Design review of an antibody Fv against a VRR-NUC domain protein

The target was a VRR-NUC domain-containing protein from Mammaliicoccus, or possibly a single domain of it. Its site comprised a lysine-rich helix bearing aromatic residues, a second helix with mixed charges, and nearby loops and a strand. No binding measurements entered this review; every structure and outcome was predicted.

Target sequence: MAGPEKKVELAIIKWLESYNGKDGPPYHTVVYKIHGGSQFQKSGIPDILCSYFGHFVAIEVKRPDGKGELSTNQIINLIKINMSGGIGIVAKSLDEVKQRLSEHGIYKPNPETYASRSTQRITEEHINGFRDI

Starting Fv: VH: EVQLQESGPSLVKPSQTLSLTCSVTGDSVTSDDWSWIRKFPGNKLEYMGYIRDNGYIYYHPSLKSRISITRDTSKNQYYLQLNSVTTEDTATYYCARGDLEYWGQGTSVTVSS VL: DIVLTQSPATLSVTPGDSVSLSCRASQSVEFFLHWYQQKSHESPRLLIKYADDRESGIPSRFSGSGSGTDFTLSINSVETEDFGMYFCQQDDDLPYTFGGGTKLEIK

Residues are numbered sequentially along each chain, rather than by an antibody scheme. Binder residues carry VH or VL, and all others belong to the target. Each design was built on, and compared with, the best design so far.

The first design combined VH S31W and D32Y in CDR-H1 and was predicted to diminish binding. VH Ser31 had only grazed the target, while VH Asp32 formed a salt bridge with Lys98, close to the like-charged Asp95. The tryptophan rested on Ser102, and the tyrosine lay against Lys98 and hydrogen-bonded to Gln99. These gains may not have repaid the lost salt bridge, though neither change was tested alone.

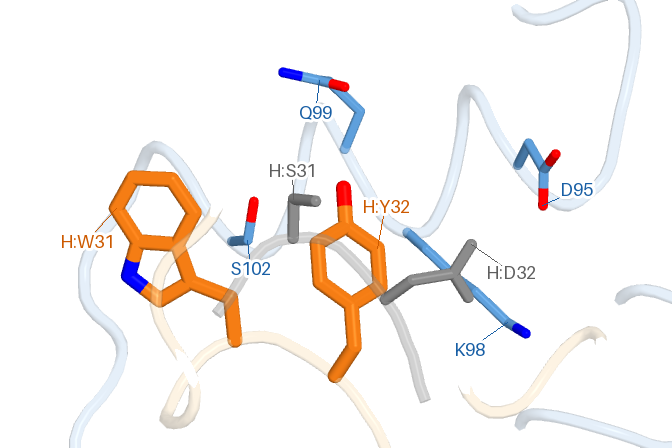
VH S31W and D32Y are shown near Asp95, Lys98, Gln99 and Ser102, with old side chains gray, new ones orange and target residues blue. Here and below, any dashes link polar atoms that lie close in one sampled model; the text counts only contacts that most of the models share.

VH N54L, in CDR-H2, was also predicted to diminish binding. The asparagine had hydrogen-bonded to Tyr52 and leaned on Tyr107, whereas leucine, with no polar group to offer, met Phe53 and Lys108. Nearby contacts rearranged: VH Asp33 lost its salt bridge with Lys98, and VH Arg52 lost its hold on Trp15. The amide probably helped position this loop.

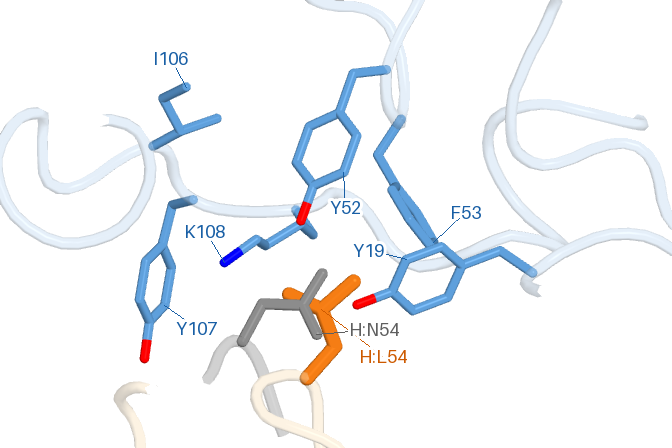
VH N54L is shown with Tyr52, Phe53, Tyr107 and Lys108.

With VH D99E in CDR-H3, the prediction was a boost in binding. Like aspartate, glutamate paired with Lys98 and stayed near Asp95, but it also reached the target's Leu94. The extra methylene apparently added nonpolar contact without giving up the charge. This became the best design so far.

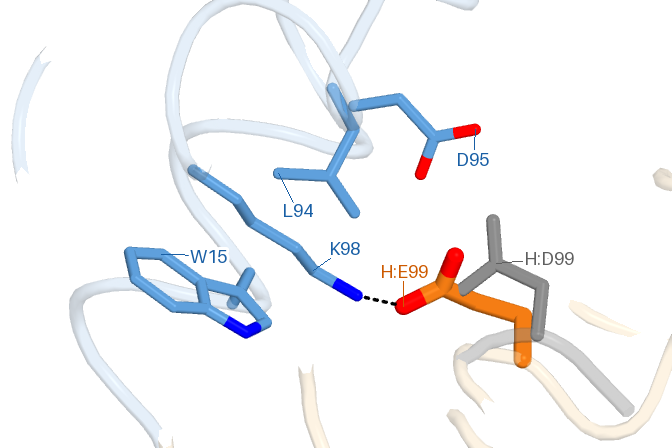
VH D99E is shown with the target's Trp15, Leu94, Asp95 and Lys98.

VH R52M, in CDR-H2, was predicted to diminish binding greatly. The arginine had lain across Trp15 and Tyr19 while hydrogen-bonding to Ser18 and the Trp15 backbone. With methionine, the complex could not be modelled reliably. A long, flexible side chain seemed insufficient without the guanidinium group, which can both donate hydrogen bonds and stack on aromatic rings.

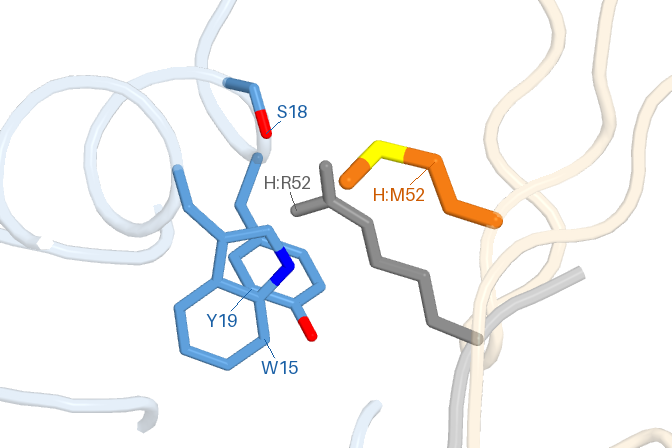
VH R52M is shown with Trp15, Ser18 and Tyr19.

A large drop in predicted binding followed VL F31Q in CDR-L1. Phenylalanine had covered Lys7 and Leu10, but glutamine only brushed Leu10, and the hydrogen bond from the VL Tyr50 backbone to Lys7 disappeared. A polar amide was probably a poor partner for a patch made of leucine and a lysine's hydrocarbon stem.

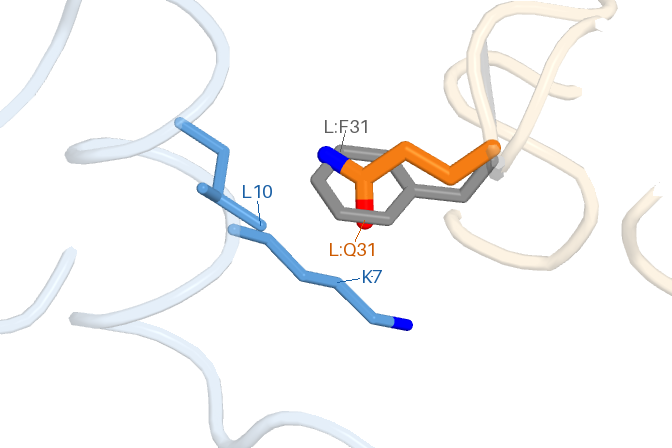
VL F31Q is shown with Lys7 and Leu10.

Pairing the reversion VH E99D with VL L94R in CDR-L3 left predicted binding about the same. The aspartate kept the Lys98 salt bridge but no longer reached the target's Leu94. VL Arg94 retained the leucine's backbone hydrogen bond to Lys22, and added contact with Ser18 and hydrogen bonds to the Ser18 and Asn20 backbones. Since glutamate had outperformed aspartate earlier, the arginine may have offset the reversion. Neither change was kept.

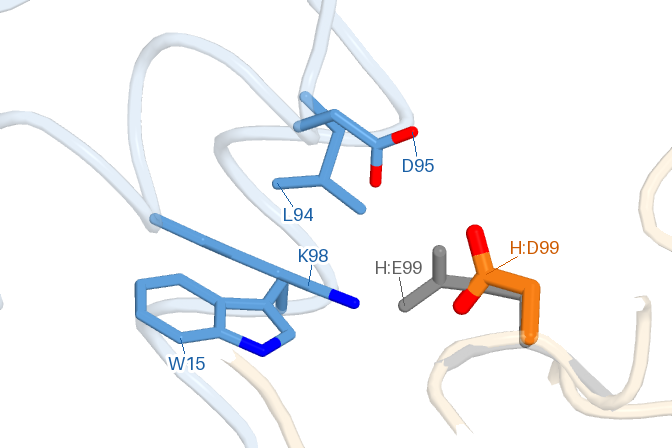
VH E99D is shown with the target's Trp15, Leu94, Asp95 and Lys98.

VH D53P, in CDR-H2, was predicted to boost binding. The aspartate had been making only marginal contact with Ser102 and Tyr107, while proline settled against Ser102. Its neighbour VH Asn54 moved off Tyr19 and Tyr107 onto Phe53 and Gly105, hydrogen-bonding to the Gly105 backbone. Proline restricts the backbone and may have held the loop in a better-fitting shape. It joined VH Glu99 in the best design so far.

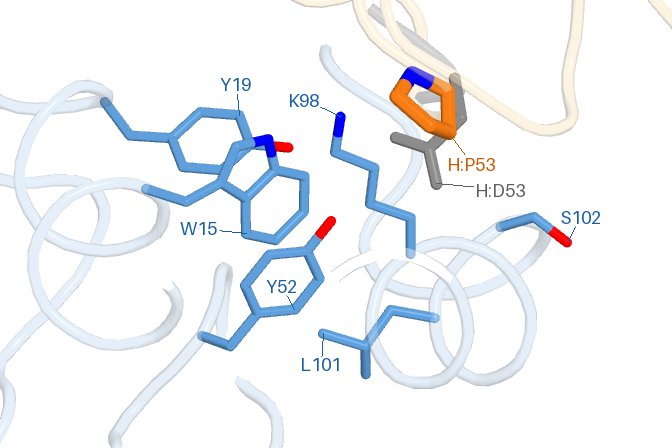
VH D53P is shown with Tyr19, Tyr52, Lys98 and Ser102 of the target.

Further along that loop, VH Y56N was predicted to diminish binding sharply. The tyrosine had spanned Tyr19, His28 and Tyr107 and hydrogen-bonded to the Tyr19 backbone. The smaller asparagine kept only the packing on Tyr19. VH Pro53 also left Ser102, and VH Asn54 lost its Phe53 contact and its hydrogen bond to Gly105.

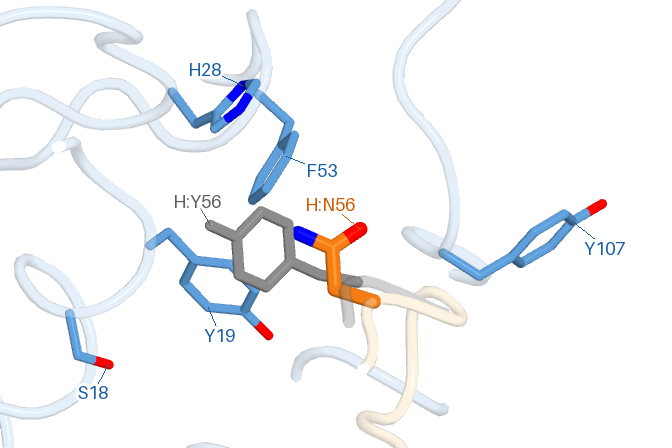
VH Y56N is shown with Tyr19, His28 and Tyr107.

VH Y56H made little difference to predicted binding and was not adopted. Histidine likewise touched only Tyr19, and the loop's contacts with Ser102 and Gly105 again slipped, so the contacts did not explain the gap between histidine and asparagine. An aromatic ring in this aromatic neighbourhood may have mattered more than tyrosine's full reach.

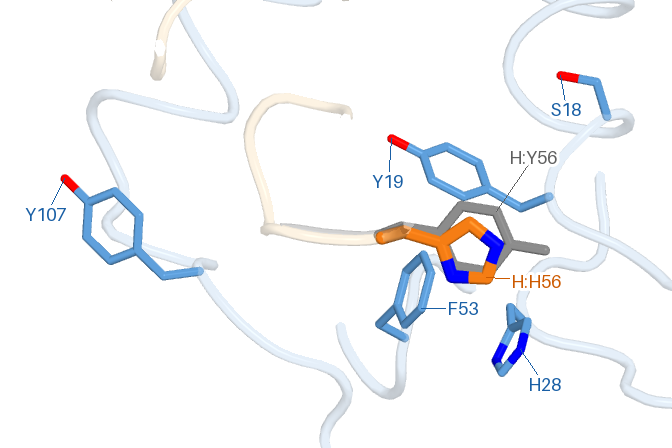
VH Y56H is shown with Tyr19, His28 and Tyr107.

Together, VH D32W in CDR-H1 and G98E in CDR-H3 were predicted to diminish binding. Tryptophan replaced the Lys98 salt bridge with packing against Asp95 and Lys98. The glutamate, like the glycine before it, hardly engaged the target, and VH Asn54 lost its contacts with Gly105 and Tyr107. The cost could not be assigned to one change, but both designs that removed VH Asp32 fared worse, suggesting that its charge was useful.

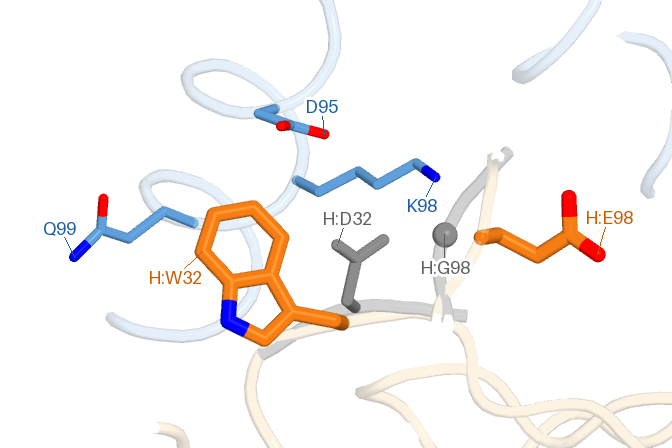
VH D32W and G98E are shown with Asp95, Lys98 and Gln99.

For VL Y50I, in CDR-L2, predicted binding diminished steeply. The tyrosine had sat against Lys7 and Ala11, with its backbone hydrogen-bonded to Lys7. Isoleucine yielded no dependable model of the complex. It could in principle make the same backbone bond, so the likelier problem was a branched side chain replacing a flat ring against the helix.

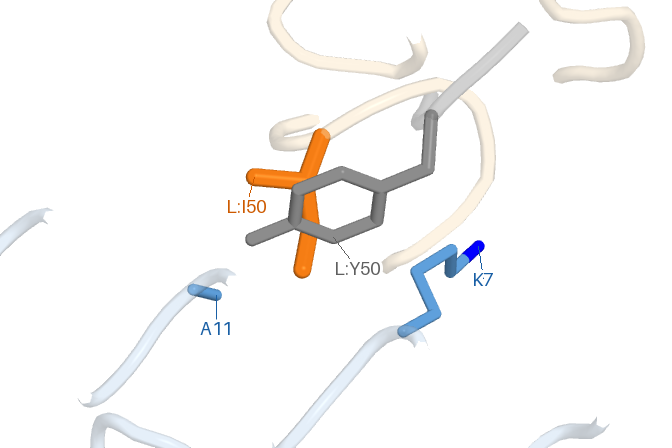
VL Y50I is shown with Lys7 and Ala11.

The combination of VH R52E and E99D was predicted to diminish binding greatly, and no credible binding arrangement emerged. Glutamate reversed the charge facing Trp15 and Tyr19 and could not donate arginine's hydrogen bonds, while aspartate shortened the side chain that had reached the target's Leu94. Earlier designs had docked with VH Asp99, making the loss of arginine the likelier cause.

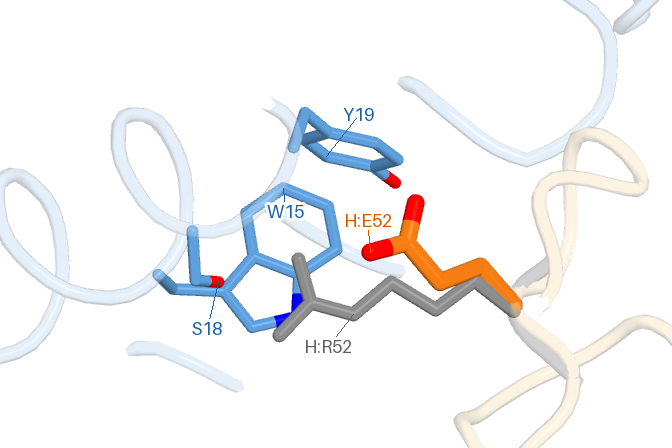
VH R52E, laid onto the earlier design's pose, is shown with Trp15, Ser18 and Tyr19.

VL F31M with VL L94H was predicted to boost binding. Methionine covered Lys7 and Leu10 as phenylalanine had, suggesting that this patch needed nonpolar bulk but not necessarily a ring. Histidine kept the backbone hydrogen bond to Lys22 and added packing on Ser18, which the arginine tried there had also reached. The VL Asp92 backbone gained a hydrogen bond to Lys14, while VH Asn54 left Phe53. Their separate contributions were unknown, and both changes entered the best design so far.

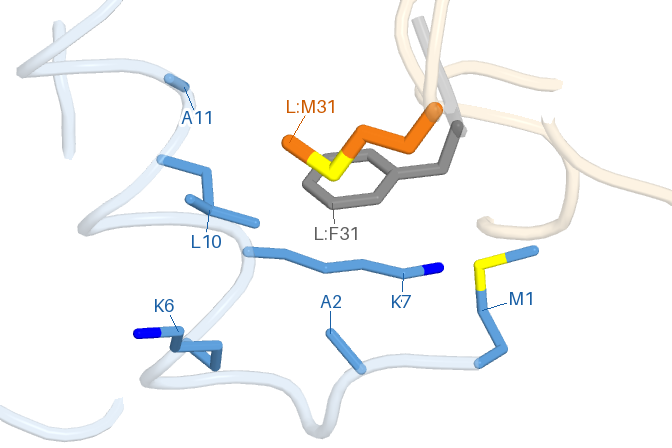
VL F31M is shown with Lys7, Leu10 and Ala11.

VH R52W with VL Y50R was predicted to diminish binding severely, leaving no trustworthy model of the complex. Tryptophan offered a ring to Trp15 and Tyr19 but lacked arginine's charge and flexible reach. The new VL arginine put a positive charge where tyrosine had met Ala11, beside Lys7. Both positions had been sensitive to single changes, so either could have been responsible.

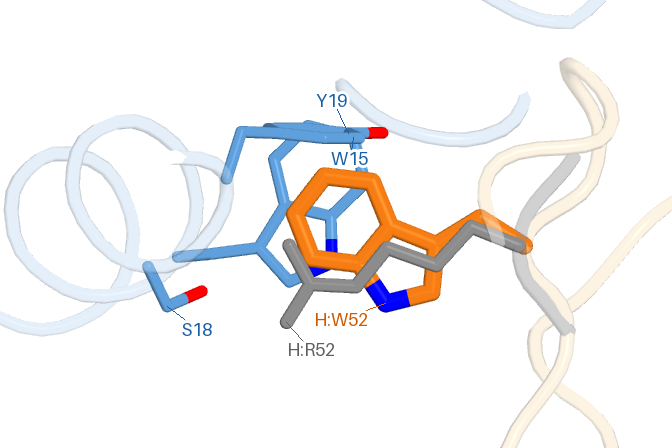
VH R52W, laid onto the earlier design's pose, is shown with Trp15, Ser18 and Tyr19.

The best design overall carried VH D53P and D99E with VL F31M and L94H. It was predicted to boost binding greatly over the starting Fv, and its interface was modelled with confidence.

Final Fv: VH: EVQLQESGPSLVKPSQTLSLTCSVTGDSVTSDDWSWIRKFPGNKLEYMGYIRPNGYIYYHPSLKSRISITRDTSKNQYYLQLNSVTTEDTATYYCARGELEYWGQGTSVTVSS VL: DIVLTQSPATLSVTPGDSVSLSCRASQSVEMFLHWYQQKSHESPRLLIKYADDRESGIPSRFSGSGSGTDFTLSINSVETEDFGMYFCQQDDDHPYTFGGGTKLEIK

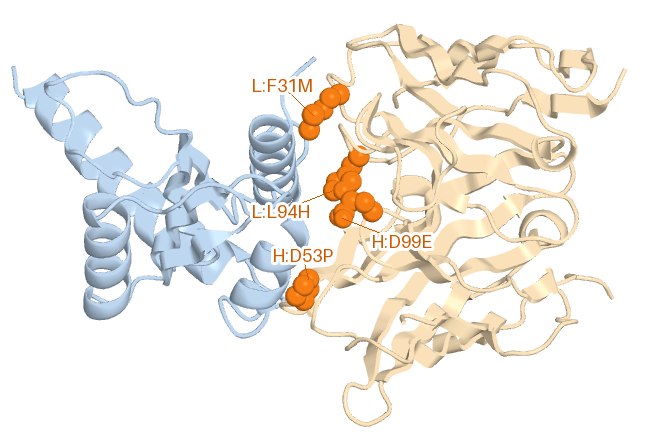
The whole final complex is shown with the target pale blue, the binder pale orange and side chains that differ from the start as orange spheres.

Across these designs, the predictions favored arginine at VH 52 against Trp15, Ser18 and Tyr19, tyrosine at VL 50 beside Lys7 and Ala11, and a nonpolar side chain at VL 31 over Lys7 and Leu10. In CDR-H2 they favored proline at VH 53, asparagine at VH 54 and a ring, tyrosine or histidine, at VH 56. Around Lys98 they favored glutamate at VH 99 and probably aspartate at VH 32, with more tentative support for a VL 94 side chain reaching Ser18. VH Asp33 and VL Asp52, Asp53, Asp92 and Asp93 formed salt bridges with the target's lysines but were never varied. The predictions argued against replacing VH Arg52 or VL Tyr50, placing an amide at VL 31 or VH 56, putting leucine at VH 54, or trading the VH Asp32 salt bridge for aromatic bulk.